Researcher: The target is a fibronectin type-III domain-containing protein from Nocardia.

Target sequence: MSCRAGLGGTAALRVAIEFSAAAPRSLVVSWSPDTVSGAHCKKLEYARIFLVALGTEPQRIYLDIVDRHPATSLQLSEALTAGEYAIEIDAYGSASWGDGRLDARGRSTSFTVV

Starting binder: NPPPPSPAERRALRAERDFTRRRLRILVRMYRANRKSGDPDPELHDAIIAIYRRLRVKLPALEARLAQ

Modeller: All structures and binding effects here are computed, not measured, and may be mistaken.

Researcher: After the binder swap R54→K, does it bind the target more or less avidly?

Modeller: Far less avidly, the predictions say. R54, on the binder's second helix, forms a salt bridge with target D64, and the lysine variant has no reliable placement. Charge is conserved, so arginine's reach or broad hydrogen-bonding head probably matters. The start remains our reference, the best design so far.

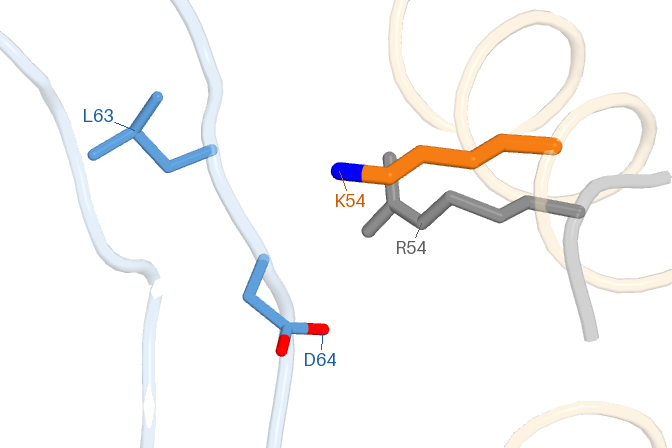
R54→K beside target L63 and D64, with the old side chain gray, the new one orange and target residues blue. These views use one predicted model apiece and draw its polar contacts as dashes; the text goes by what most predictions agree on, which may be fewer bonds.

Researcher: With L44→P and I48→V, does the binder attach better than before?

Modeller: No, it is predicted to attach much less well. Binder L44 rests against target R48 and Y62, while binder I48 grazes target I65. The variant's position is uncertain. Proline may disrupt the second helix, but the swaps aren't separated.

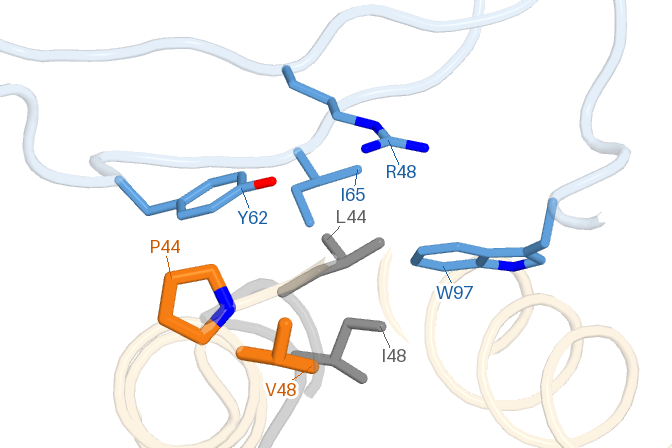
L44→P and I48→V laid onto the reference pose, near target R48, Y62 and I65.

Researcher: True or false: with M30→L, the binder no longer binds as well as the reference.

Modeller: False; predicted binding improves, making this the reference. On the first helix, leucine keeps methionine's contacts with target Y46 and I65 and trades target W97 for A95. Binder F19 also gains target D67, and binder I26 gains target Y46. The shorter, branched side chain may let the helix settle more snugly.

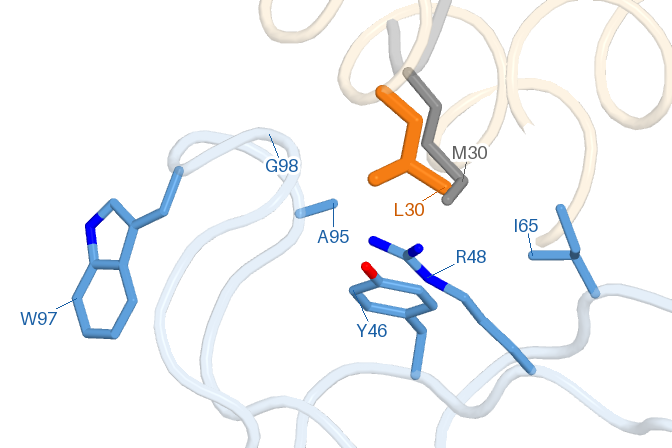
M30→L among target Y46, I65, A95 and W97.

Researcher: After I26→L and L44→F, is binding more or less avid?

Modeller: More avid, as modelled, and both carry forward. Binder position 26 keeps target Y46 and D67 and adds V66. Binder position 44 keeps target R48 and Y62 and adds I65, which binder L30 loses. Wider nonpolar coverage of this strand plausibly helps, though neither swap can take sole credit.

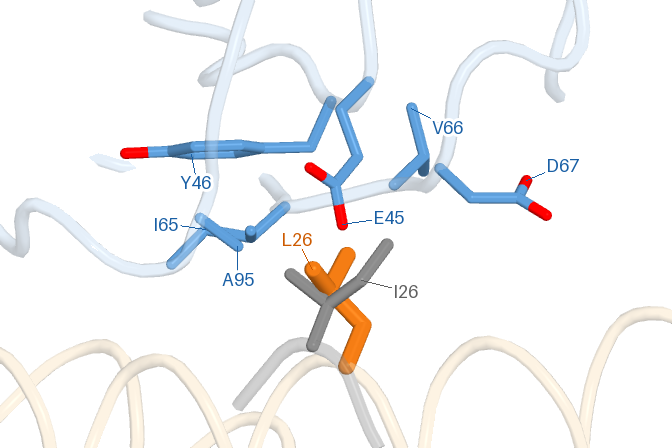
I26→L near target Y46, I65, V66 and D67.

Researcher: Do R29→K and L30→Y make it attach better?

Modeller: No, predicted attachment is far worse. Binder R29 has a salt bridge to target E45 and a hydrogen bond to target S96; lysine merely brushes target A95. Tyrosine keeps target Y46 and exchanges A95 for I65, while binder L26 loses target Y46 and V66. Lost polar bonds, a bulky ring or both could be responsible.

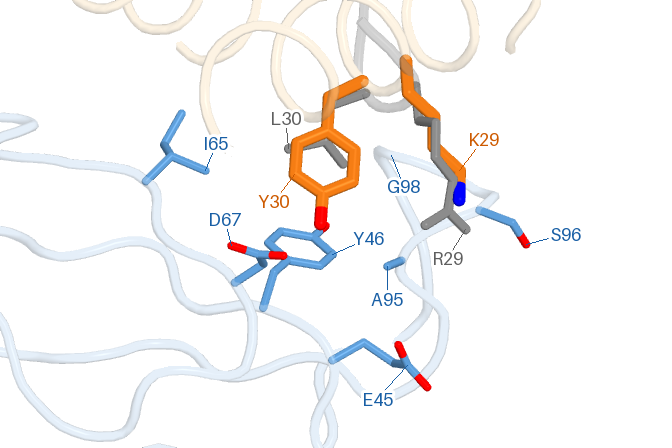
L30→Y and R29→K near target E45, Y46, I65 and S96.

Researcher: True or false: with F19→Y and I51→T, it no longer matches the reference.

Modeller: True, it is expected to bind less well. Binder F19 touches target V66, D67 and H69, of which tyrosine keeps only D67. Binder I51 lies against target D64 and I65, whereas threonine hydrogen-bonds to target Y62. That bond apparently cannot repay the lost packing.

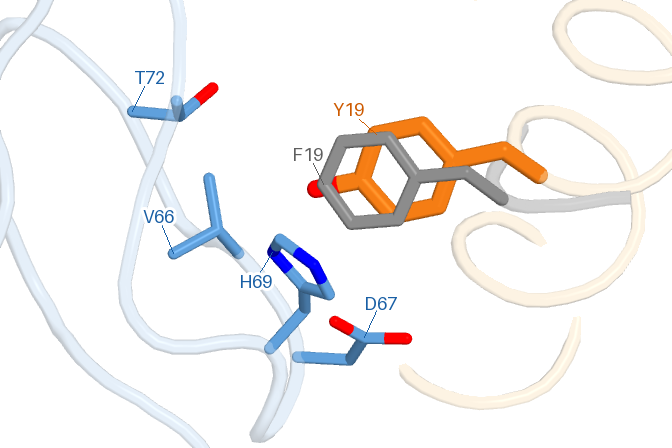
F19→Y beside target V66, D67, H69 and T72.

Researcher: After R23→N and E43→I, does it bind more or less avidly?

Modeller: More avidly in the predictions, so this becomes the reference. Binder N23 gives up arginine's salt bridge to target D64, stays against target V66 and hydrogen-bonds to the backbone of target D67. Binder I43 sits against target Y62, which glutamate hardly reached. Binder L26 gains target I65, while binder R29 loses its bridge to target E45. Closer fit seems to outweigh the lost charge pairs, though each swap's share is unknown.

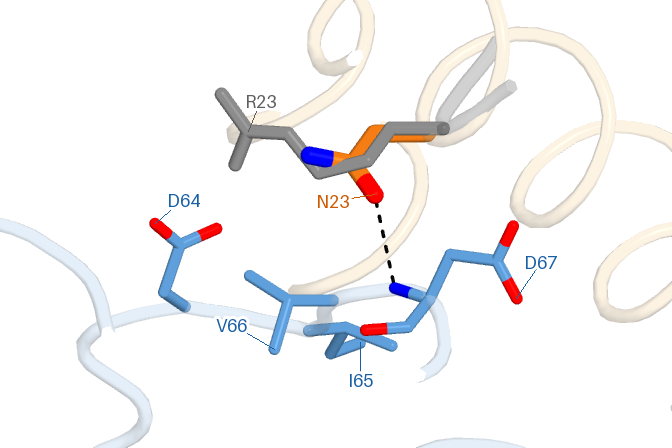
R23→N beside target D64, V66 and D67.

Researcher: Can you say whether it attaches better with L27→R and A33→V?

Modeller: It attaches far less well, by prediction, with no dependable bound arrangement. Binder L27 covers target I65, and binder A33 meets target W97. Arginine may put charge into a greasy patch, or valine may crowd the tryptophan.

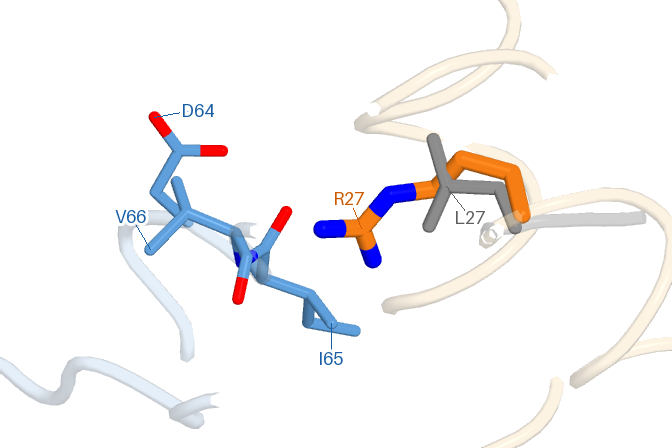
L27→R laid onto the reference pose, near target D64, I65 and V66.

Researcher: True or false: L30→H with D39→P binds less well than the reference.

Modeller: True, computed binding falls sharply, and the variant cannot be placed with confidence. In this reference, binder L30 nestles against target Y46 and W97, where polar histidine may fit poorly. Binder D39 has no lasting target contact, but proline could reshape its loop.

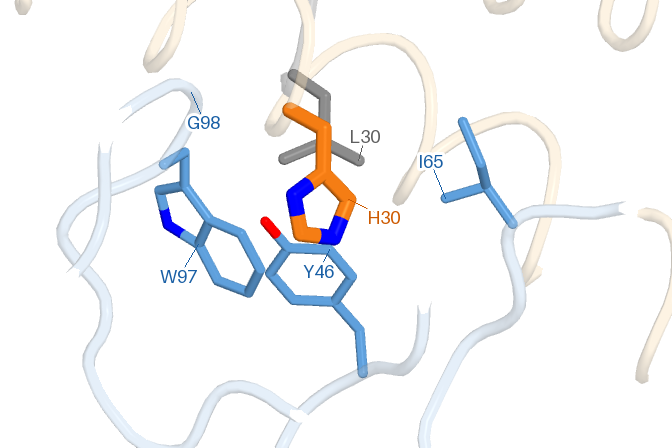
L30→H laid onto the reference pose, near target Y46 and W97.

Researcher: Is binding more or less avid after L27→V and I51→L?

Modeller: Much less avid, as predicted, with no trustworthy pose. Both original side chains touch target I65, and binder I51 also meets target D64. The replacements remain hydrophobic, so length or branching probably matters at one or both positions.

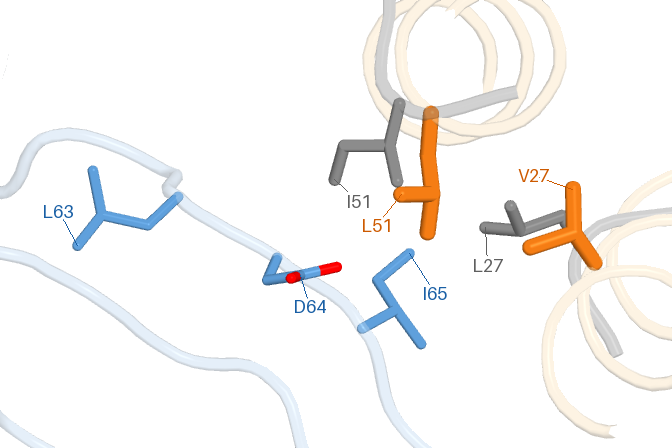
I51→L and L27→V beside target L63, D64 and I65.

Researcher: Does D39→K make it attach better?

Modeller: No, predicted attachment is about as before, and the reference stays. Neither side chain holds a steady contact from this binder loop, which may be why reversing the charge matters little.

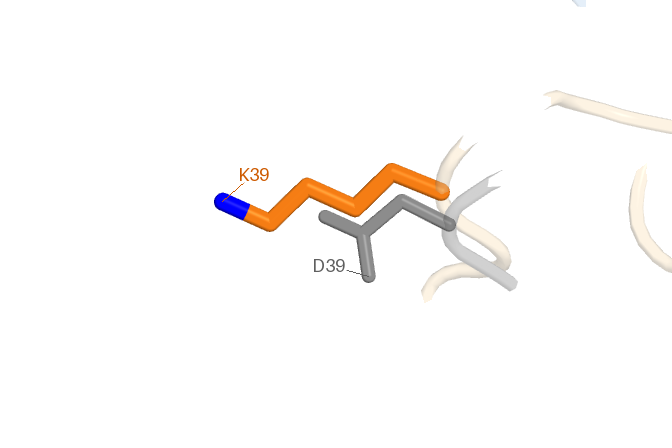
D39→K, with no target residue close enough to draw.

Researcher: True or false: with N34→H and F44→N, it no longer binds as well.

Modeller: True, modelled binding is far weaker. Binder F44 spans target R48, Y62 and I65, while asparagine retains only Y62. Binder position 34 has no stable contact either way, so losing the ring is the likelier cause, though this round doesn't isolate it.

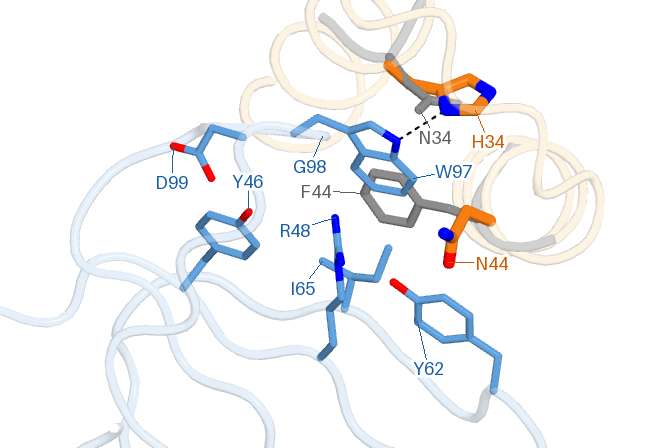
F44→N and N34→H with target R48, Y62, I65 and W97.

Researcher: After L30→F, does it bind more or less avidly?

Modeller: Far less avidly, the predictions suggest. Phenylalanine keeps target W97 but loses Y46, the binder shifts, and its L26 leaves target I65 and V66. The ring seems too bulky for the space leucine fills.

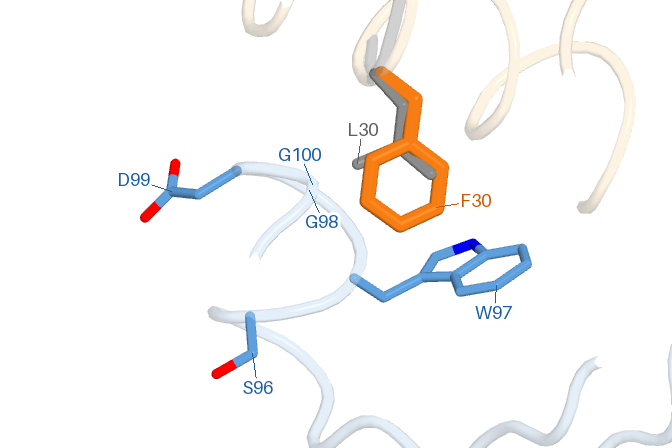
L30→F near target S96, W97 and G98, with the old binder laid onto the new pose.

Researcher: Does it attach better with I51→T alone?

Modeller: No, it is predicted to attach much less well. Threonine only skims target D64 and I65, where isoleucine made close contact. Binder L26 also loses target I65, and binder R29's restored bridge to target E45 doesn't compensate. Threonine is probably too small and polar here.

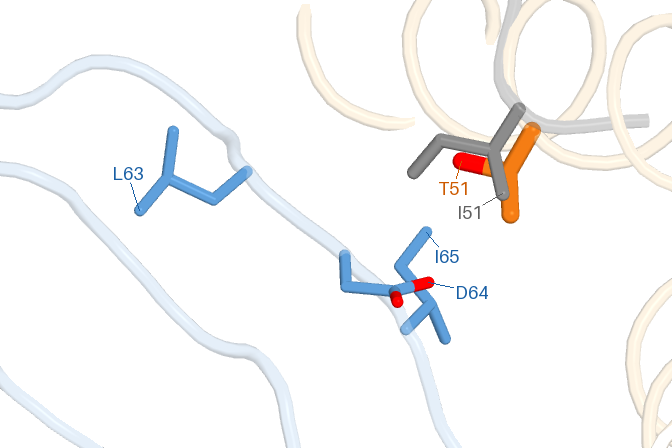
I51→T beside target L63, D64 and I65.

Researcher: True or false: with N23→K and I51→V, it falls short of the reference.

Modeller: True, by a wide predicted margin. Lysine keeps target V66 and bridges to target D64, but lacks asparagine's backbone hydrogen bond. Valine scarcely reaches target D64 and I65, and binder L26 loses target I65. That echoes the threonine round, suggesting size matters at binder position 51, though lysine may contribute.

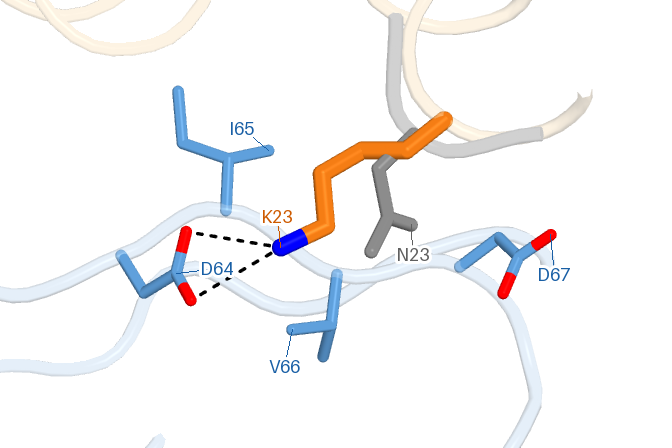
N23→K beside target D64, V66 and D67.

Researcher: After N34→H and F44→Q, is binding more or less avid?

Modeller: Far less avid in the modelling, and no clear placement emerges. Binder N34 has no steady contact to lose, whereas polar glutamine may be a poor substitute for the ring lying across target R48, Y62 and I65.

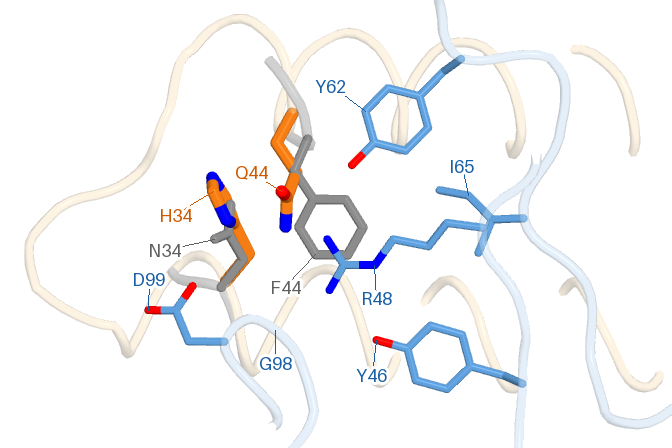
F44→Q and N34→H laid onto the reference pose, near target R48, Y62 and I65.

Researcher: With F44→Y and I51→T, does it attach better?

Modeller: No, predicted attachment is far poorer, with the pose unresolved. Both original residues touch target I65. Since I51→T is very costly by itself, this round can't tell us whether tyrosine's added hydroxyl is tolerated.

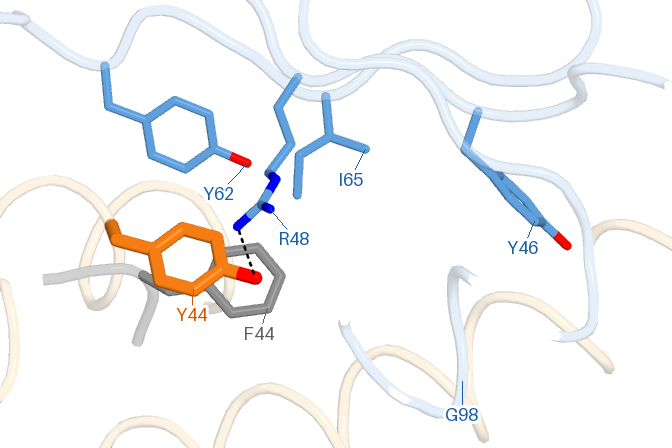
F44→Y among target Y46, R48, Y62 and I65.

Researcher: True or false: with L26→E and A47→V, it no longer binds as well as the reference.

Modeller: True, expected binding drops steeply, leaving no convincing pose. Binder L26 contacts target Y46, I65, V66, D67 and W97, so glutamate would bring charge into a largely nonpolar site beside another acid. Valine might also crowd target Y62, where binder A47 fits.

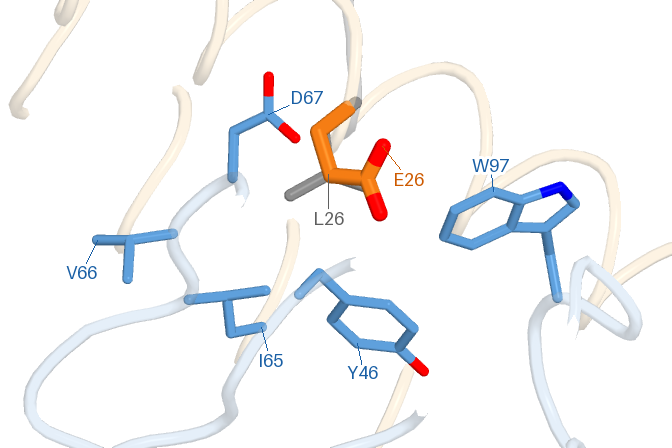
L26→E laid onto the reference pose, among target Y46, I65, V66, D67 and W97.

Researcher: After F44→Q alone, does it bind more or less avidly?

Modeller: Much less avidly, by prediction, again without a reliable placement. The loss therefore doesn't require N34→H. The patch formed by target R48, Y62 and I65 appears to need a broad hydrophobic partner.

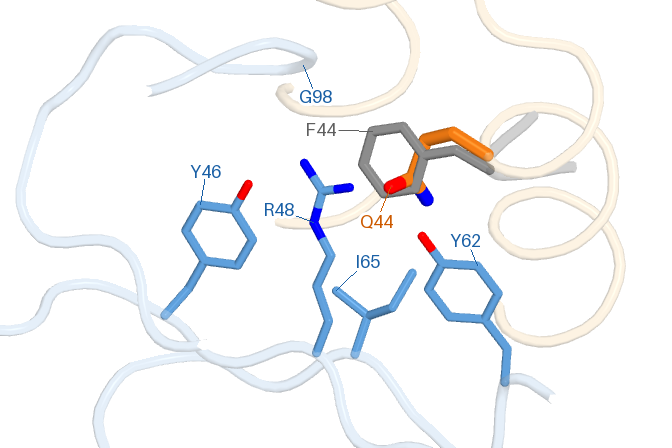
F44→Q laid onto the reference pose, near target R48, Y62 and I65.

Researcher: Which design ranks best overall?

Modeller: The one carrying M30→L, I26→L, L44→F, R23→N and E43→I, predicted to bind far better than the start.

Its sequence: NPPPPSPAERRALRAERDFTRRNLRLLVRLYRANRKSGDPDPIFHDAIIAIYRRLRVKLPALEARLAQ

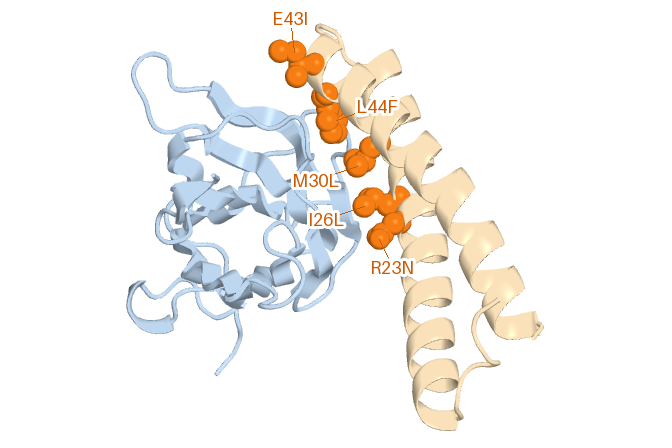
The whole final complex, with the target pale blue, the binder pale orange and side chains that differ from the start as orange spheres.

Researcher: What does this target want from a binder?

Modeller: The predictions favor closely fitted hydrophobic side chains over the target strand from Y62 to D67 and nearby Y46 and W97. On the binder's first helix, that means leucines at 26, 27 and 30, with F19 against target V66, H69 and T72. On the second, it means F44 across target R48, Y62 and I65, I43 on target Y62, and I51 against target D64 and I65. Small alanines remain at binder positions 33 and 47, though neither is varied alone.

Around that core, the favored design pairs binder R54 with target D64, binder R22 with target D67, and binder N23 with the backbone of target D67.

Single swaps in the binder argue against lysine at 54, phenylalanine at 30, threonine at 51 and glutamine at 44. Paired swaps suggest, less firmly, avoiding charge at 26 or 27, other rings at 30, proline within a helix, and shorter or differently branched side chains at 27 and 51. In these predictions, an added salt bridge does not make up for lost packing.